# Antibody replacements against an Actinomycetes carrier domain-containing protein

The starting design is an antibody Fv that sits on a largely helical, acidic face of a carrier domain-containing protein from Actinomycetes.

Starting design: VH: QVQLVQSGAEVKKPGASVKVSCKGSGYTFTDHIYHWVRQAPGQRLEWIGEINPEVLSIKYNQKFKGRVTLTVDISASTAYMELSSLRSEDTAVYYCARRDPAKGLALDIWGQGTLVTVSS VL: DVVMTQSPLSLPVTPGEPASISCRSSQSVTTSYGVSYLNWYLQKPGQSPQLLIYGASNRASGVPDRFSGSGSGTDFTLKISRVEAEDVGVYYCMQRFEYPITFGQGTKVEIK

Target: MTTSASRTLTDTDFAALLHGVGLDRRRGPESWSTTFADLDLDSLARVELASRIKGRLGVEVEDRVTADSTPAEVLDLVNDLAGARAGLA

Predicted complex (target, then binder):
Amino acid sequence: MTTSASRTLTDTDFAALLHGVGLDRRRGPESWSTTFADLDLDSLARVELASRIKGRLGVEVEDRVTADSTPAEVLDLVNDLAGARAGLA
Amino acid sequence: QVQLVQSGAEVKKPGASVKVSCKGSGYTFTDHIYHWVRQAPGQRLEWIGEINPEVLSIKYNQKFKGRVTLTVDISASTAYMELSSLRSEDTAVYYCARRDPAKGLALDIWGQGTLVTVSS
Amino acid sequence: DVVMTQSPLSLPVTPGEPASISCRSSQSVTTSYGVSYLNWYLQKPGQSPQLLIYGASNRASGVPDRFSGSGSGTDFTLKISRVEAEDVGVYYCMQRFEYPITFGQGTKVEIK
């Protein structure tokens, strides 16, 4: 089994996920405190982001991610949940 | 109304155990992580640990490892903290607090506190 | 453990005057993407702590705009632009960047 560190998203991995669902490639981590609505990432982008996170980490976040969420909040949520599962196993 | 309501004050002898309850109401209990924090007289706030009822994960402050047990009863929307092998320096007010891992970096709602007095 | 150091520890103020509280951490509590895992709480006399500021600078719901937070990395500040009688109590900073979660010593704000 991989360590708990390998079950979390790095900043680099998360940047790639955000760009993959439509975040402007010129926006970097400085934009992660901006809401998905203000980043022009609509509900389809958020669902796709949650789907990719589930595929990579096995963590369900779709119902917790809204237009008023920020990428930083999602990253914190994902790593909190993924680290928690690793800590239990 | 969103609130956390804790069990009443306890007086214990050294070597005993205490179990404090923290009942959440007005929100979905499993959407939050429950933290326990204590405050001894004249001392700063001290974090004891946290429990996530959604994934049943627990983290403890190493200072308390081996003496503290965190549990939840999801059907009762209640978190519990049990501290064993009590000493006089465990005399403190014990707080529960919640954190929404999806929305915040912070403990946004706190219980009213439970005074635990350990005296011989 | 990340040590949180507040100054001053006691802050007598005249009503209507500003107040400023410093919080320093022994290591950075700010991520590479600029999010600070630094919160401020007020514990009024006889009450449990209540959240004032999260993420270094965001006011919690219902917190008056006379409260503001700033800083990043290891140095953070809470300011009260005009202290009112209801603002008395002990102010704590808290970090959640790294386990265990740790608090500052507290700053007691009181009317002189």
């Amino acid at each position: 089994m991989t360590t708990s560190a390998s079950r979390t998203l790095t900043d680099t991995d998360f940047a790639a996920l955000l760009h993959g669902v439509g975040l402007d490639r010129r926006r970097g981590p400085e934009s992660w405190s901006t809401t998905f609505a203000d980043l022009d990432l609509d509900s389809l982008a958020r669902v796709e982001l949650a789907s990719r996170i589930k595929g990579r980490l096995g963590v369900e976040v779709e119902d917790r991610v809204t237009a008023d969420s920020t990428p930083a909040e999602v990253l914190d949520l994902v790593n909190d949940l993924a680290g928690a599962r690793a800590g239990l196993a | 109304q969103v609130q956390l309501v804790q069990s009443g004050a306890e007086v214990k002898k050294p070597g005993a155990s205490v179990k404090v309850s923290c009942k959440g109401s007005g929100y979905t209990f499993t959407d939050h992580i429950y933290h326990w924090v204590r405050q001894a007289p004249g001392q700063r706030l001290e974090w004891i640990g946290e429990i996530n009822p959604e994934v049943l994960s627990i983290k403890y402050n190493q200072k308390f490892k081996g003496r503290v047990t965190l549990t939840v009863d999801i059907s009762a929307s209640t978190a519990y903290m049990e501290l064993s092998s009590l000493r006089s320096e465990d005399t403190a007010v014990y707080y529960c607090a919640r954190r929404d891992p999806a929305k915040g970096l912070a403990l946004d709602i706190w219980g009213q506190g439970t005074l635990v007095t350990v005296s011989s | 453990d990340v040590v949180m150091t507040q100054s001053p520890l006691s802050l007598p103020v005249t009503p209507g005057e500003p107040a400023s509280i410093s919080c320093r951490s022994s290591q950075s509590v700010t991520t590479s993407y600029g999010v600070s895992y630094l919160n401020w709480y007020l514990q009024k006399p006889g009450q449990s702590p209540q959240l004032l500021i999260y993420g270094a600078s965001n006011r919690a719901s219902g917190v008056p705009d006379r409260f503001s937070g700033s800083g990043s990395g290891t140095d953070f500040t809470l300011k009260i632009s005009r202290v009112e009688a209801e603002d008395v109590g002990v102010y704590y900073c808290m970090q959640r960047f790294e386990y265990p979660i740790t608090f500052g010593q507290g700053t007691k704000v009181e009317i002189k």

All structures and binding effects here are computed, not measured. Numbering runs sequentially along each chain, without an antibody scheme.

Heavy-chain Arg99 and light-chain Arg96 form salt bridges with target Asp80 and Asp76, respectively, while heavy-chain Glu54 pairs with target Arg64. Heavy-chain Glu50 lies near the like-charged target Asp80. Light-chain Tyr33 rests against target Asp11, Pro29, Trp32, Ala72 and Leu75.

## Step 1: heavy-chain p.Pro101Leu and light-chain p.Tyr99Asp

Pro101 in CDR-H3 rests on target Leu77, and Tyr99 in CDR-L3 grazes target Asp80. Together, the replacements outperform the start in silico, giving the parent sequence for the next step.

Leu101 reaches target Arg64, Leu77 and Leu81, while Asp99 has no consistent partner. Heavy-chain Arg99 gains a salt bridge to target Asp76 and heavy-chain Lys103 engages target Asp68, though heavy-chain Ala102 loses its packing. Leucine plausibly covers the nonpolar patch better, but neither replacement is tested alone.

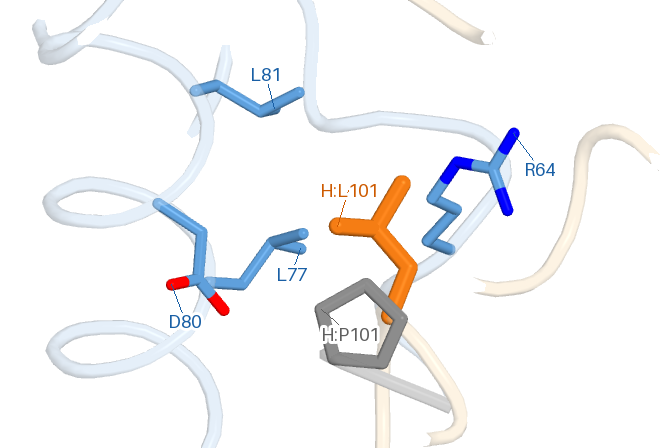
Heavy-chain p.Pro101Leu (old side chain gray, new orange) beside target Arg64, Leu77, Asp80 and Leu81 (blue). These views use one predicted model apiece and draw its polar contacts as dashes; the text counts only contacts that most of the models share.

## Step 2: light-chain p.Ser32Gln

Ser32 in CDR-L1 hydrogen-bonds to target Asp11. Glutamine brings a large predicted loss and is dropped.

Gln32 only brushes Asp11, light-chain Tyr33 loses its contact with that residue, and the salt bridges gained in step 1 disappear. Glutamine is probably too long for serine's close-range bond.

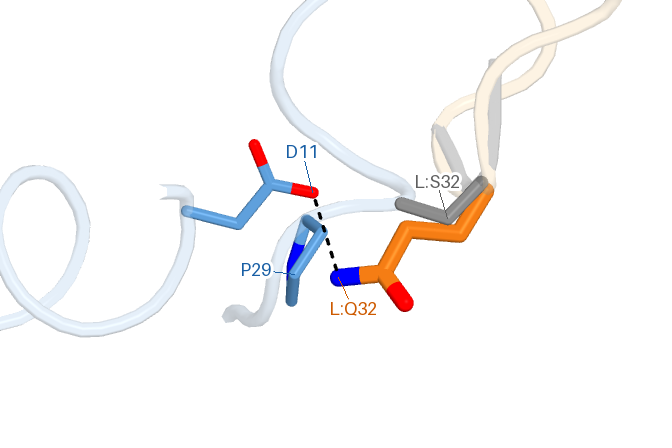
Light-chain p.Ser32Gln with target Asp11 and Pro29.

## Step 3: light-chain p.Glu98Gln

Glu98 in CDR-L3 makes no lasting target contact. Its replacement is predicted to stabilize the complex and joins the parent sequence.

Gln98 lightly touches target Arg85, Gly87 and Leu88, which explains little. Shedding a negative charge near an acidic target may be what matters.

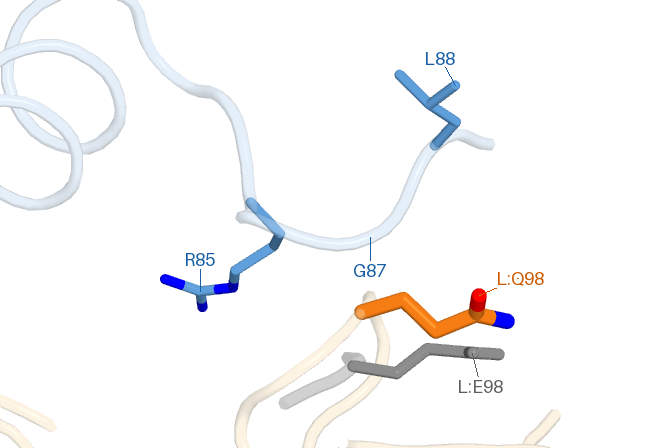
Light-chain p.Glu98Gln with target Arg85, Gly87 and Leu88.

## Step 4: light-chain p.Ser32Gln

In the updated parent sequence, Ser32 still bonds to target Asp11. Glutamine again underperforms badly in silico, so serine stays.

The bond dwindles to a glancing contact and the pose shifts, with heavy-chain Glu50 and Lys59 losing their bonds to target Arg85 and Gly83, respectively. The repeat suggests a real preference for the short hydroxyl.

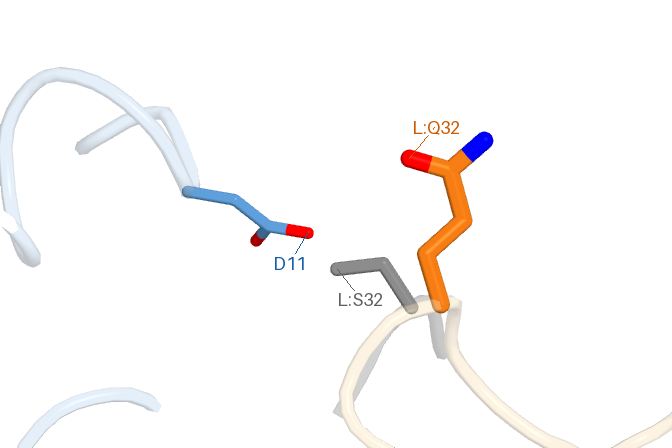
Light-chain p.Ser32Gln with target Asp11.

## Step 5: heavy-chain p.Ala106Lys

Ala106 in CDR-H3 has no regular partner on the target. Lysine is expected to help and is carried forward.

Lys106 has no partner either. Elsewhere, heavy-chain Val55 and Ser57 settle onto target Ala84, while heavy-chain Glu50 and Lys59 lose their contacts around target Gly83 and Arg85. Long-range attraction to the acidic surface is a possible explanation.

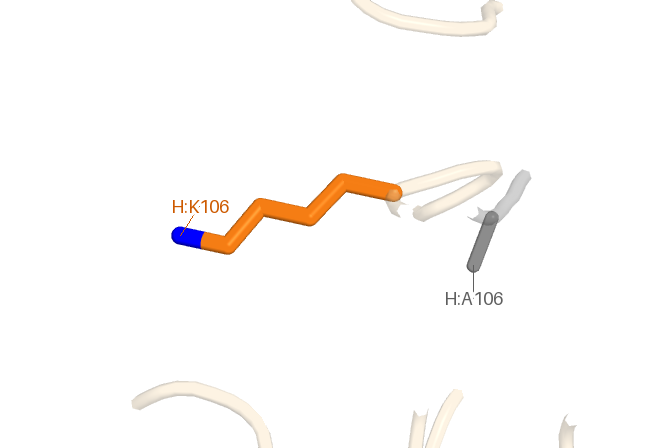
Heavy-chain p.Ala106Lys, with the old binder overlaid on the new pose and no target residue close enough to draw.

## Step 6: heavy-chain p.Lys103Asn and light-chain p.Tyr37Asp

Lys103 in CDR-H3 bonds to the backbone of target Asp68 and forms a salt bridge with target Glu73. Tyr37 in CDR-L1 lies against target Asp76. The pair is predicted to destabilize the complex severely and is discarded.

No reliable pose emerges. Removing a salt bridge and placing a carboxylate beside Asp76 could each contribute.

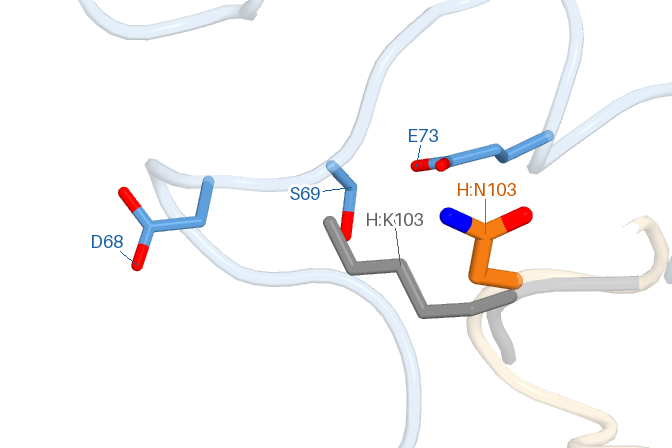
Heavy-chain p.Lys103Asn overlaid on the earlier pose, with target Asp68, Ser69 and Glu73.

## Step 7: heavy-chain p.Leu101Val and light-chain p.Asp99Tyr

Leu101 now contacts target Arg64, Leu77 and Asp80, while Asp99 has no stable contact. The result is a predicted loss, and the parent sequence stands.

In a shifted pose, Val101 keeps only Arg64 and the restored Tyr99 skims Asp80. Heavy-chain Ile33 leaves Asp80, although light-chain Tyr37 gains a hydrogen bond to target Asp76. Valine's shorter reach is a possible cause, but this step cannot separate the replacements.

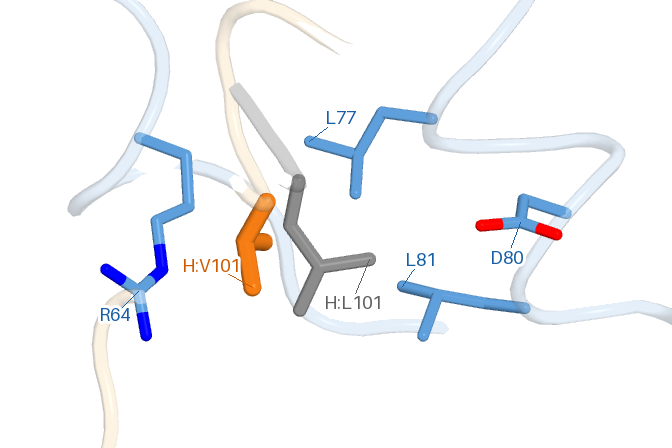
Heavy-chain p.Leu101Val with target Arg64, Leu77, Asp80 and Leu81.

## Step 8: heavy-chain p.Leu101Gln

The leucine spanning target Arg64, Leu77 and Asp80 becomes a polar residue of similar size. This is expected to hurt considerably and is not kept.

The binder cannot be placed with confidence. An amide is probably costly to bury against Leu77, whose side chain offers no hydrogen bonds.

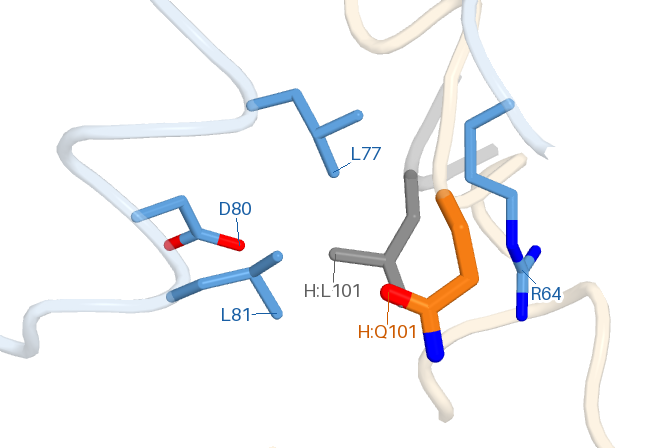
Heavy-chain p.Leu101Gln with target Arg64, Leu77, Asp80 and Leu81.

## Step 9: heavy-chain p.Leu101Gln and p.Ala102Asn

Leu101 covers the patch around target Leu77, and neighboring Ala102 just reaches target Arg64 and Glu73. In silico, the variant underperforms by a wide margin and is set aside.

Both new residues lean on Arg64, but the pose moves and position 101 loses Leu77 and Asp80. Heavy-chain Thr30 and Asp31 release Arg64, and heavy-chain Ile33 leaves Asp80. Asparagine apparently cannot make up for the missing leucine.

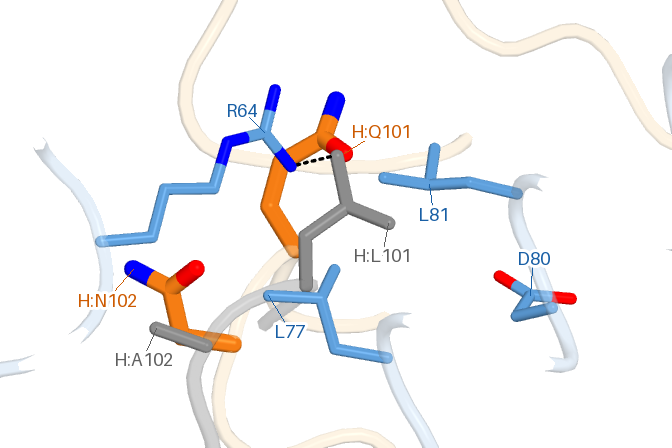
Heavy-chain p.Leu101Gln and p.Ala102Asn with target Arg64, Leu77, Asp80 and Leu81.

## Step 10: light-chain p.Arg96Trp

Arg96 in CDR-L3 forms a salt bridge with target Asp76. A large predicted loss follows its replacement, so arginine remains.

The pose is too uncertain to assign contacts. Tryptophan cannot supply the positive charge, and its rigid ring may also crowd the site.

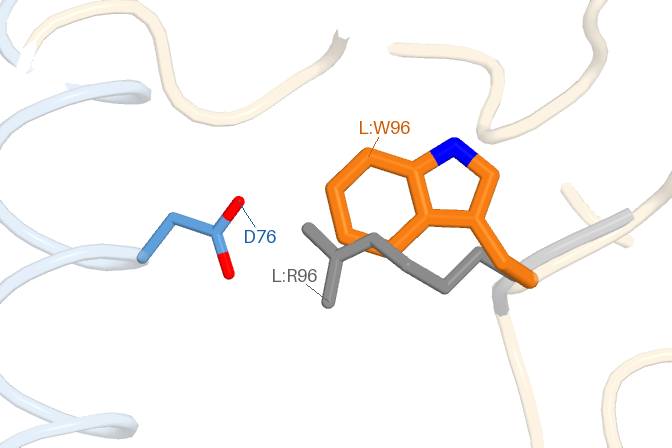
Light-chain p.Arg96Trp overlaid on the earlier pose, with target Asp76.

## Step 11: heavy-chain p.Asp31Arg and p.Leu101Val

Asp31 in CDR-H1 pairs with target Arg64, which Leu101 also touches along with target Leu77 and Asp80. The combination is predicted to destabilize the complex strongly and is dropped.

Arg31 finds a salt bridge with target Asp63 but presses against the like-charged Arg64. Val101 retains only Leu77, and heavy-chain Thr30 loses its bond to Arg64. Repulsion and reduced packing may together outweigh the new bridge.

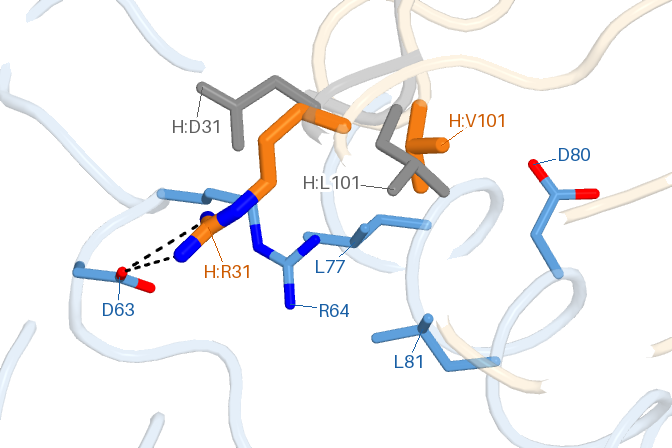
Heavy-chain p.Asp31Arg and p.Leu101Val with target Asp63, Arg64, Leu77, Asp80 and Leu81.

## Step 12: heavy-chain p.Lys103Arg and light-chain p.Arg96Lys

Lys103 engages target Asp68 and Glu73, and Arg96 pairs with target Asp76. Both replacements preserve charge, yet together they are expected to hurt greatly, and neither is kept.

There is no dependable pose to inspect. Side-chain length and hydrogen-bond geometry likely matter at one or both sites.

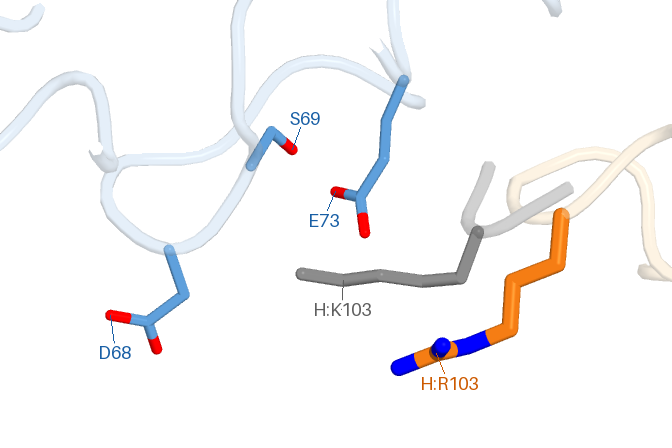
Heavy-chain p.Lys103Arg with target Asp68, Ser69 and Glu73.

## Step 13: heavy-chain p.Leu101Asn

Leu101, lying against target Arg64, Leu77 and Asp80, becomes a similarly branched amide. The predicted loss is large, and leucine stays.

The variant's placement is uncertain. As with glutamine, polarity seems poorly suited to this patch.

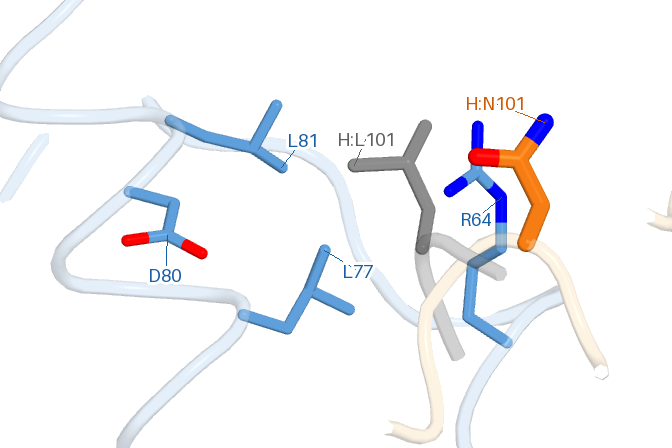
Heavy-chain p.Leu101Asn with target Arg64, Leu77, Asp80 and Leu81.

## Step 14: heavy-chain p.Leu101Val

Here the only change is to shorten the side chain touching target Arg64, Leu77 and Asp80. Valine markedly underperforms in silico and is rejected.

No trustworthy pose results, but nonpolar character alone appears insufficient without leucine's reach. Valine could therefore account for the losses in steps 7 and 11, leaving their other replacements unresolved.

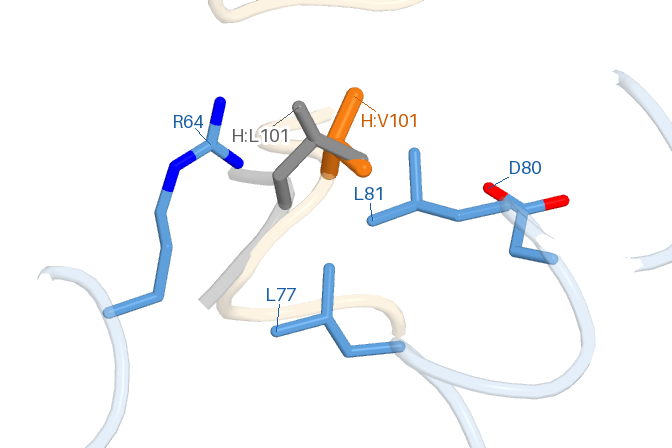
Heavy-chain p.Leu101Val with target Arg64, Leu77, Asp80 and Leu81.

## Step 15: heavy-chain p.Arg99Asn

Arg99 in CDR-H3 forms a salt bridge with target Asp80. Asparagine is predicted to destabilize the complex sharply, so the parent sequence is unchanged.

New contacts cannot be read reliably. A short, neutral side chain probably leaves Asp80 uncompensated near heavy-chain Glu50.

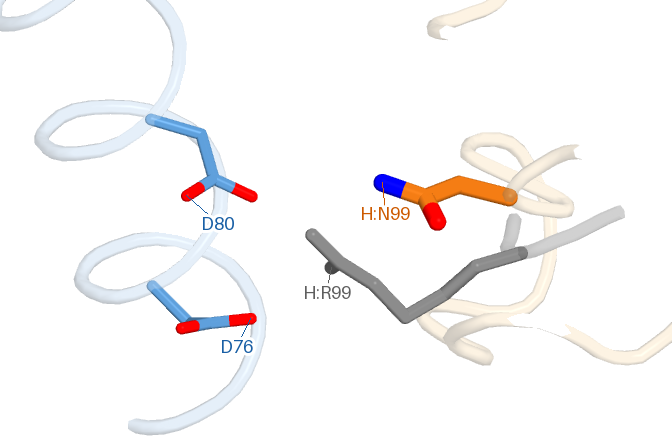
Heavy-chain p.Arg99Asn with target Asp76 and Asp80.

## The resulting design and what this target wants

The best design carries heavy-chain p.Pro101Leu and p.Ala106Lys with light-chain p.Glu98Gln and p.Tyr99Asp. It far outperforms the start in silico, with a confidently predicted interface.

Final design: VH: QVQLVQSGAEVKKPGASVKVSCKGSGYTFTDHIYHWVRQAPGQRLEWIGEINPEVLSIKYNQKFKGRVTLTVDISASTAYMELSSLRSEDTAVYYCARRDLAKGLKLDIWGQGTLVTVSS VL: DVVMTQSPLSLPVTPGEPASISCRSSQSVTTSYGVSYLNWYLQKPGQSPQLLIYGASNRASGVPDRFSGSGSGTDFTLKISRVEAEDVGVYYCMQRFQDPITFGQGTKVEIK

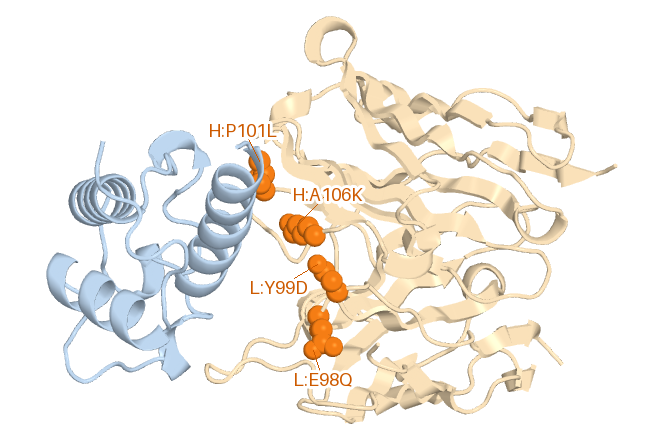
The whole final complex, with the target pale blue, the binder pale orange and side chains that differ from the start as orange spheres.

The predictions favor leucine at heavy-chain 101, covering target Leu77 and reaching Arg64 and Asp80. Around it, they favor positive side chains facing the target's acids: heavy-chain Arg99 at Asp80, heavy-chain Lys103 at Glu73 and light-chain Arg96 at Asp76. A less negative periphery, through light-chain Gln98 and heavy-chain Lys106, also appears useful.

Target Arg64 is the basic exception, held by heavy-chain Thr30, Asp31 and Glu54. In the light chain, small Ser32 suits target Asp11, while Tyr33 and Tyr37 provide aromatic packing, though neither tyrosine is tested alone.

The predictions argue against valine or amides at heavy-chain 101, glutamine at light-chain 32, and removing either bridging arginine. Even a charge-preserving exchange of lysine and arginine should not be assumed safe.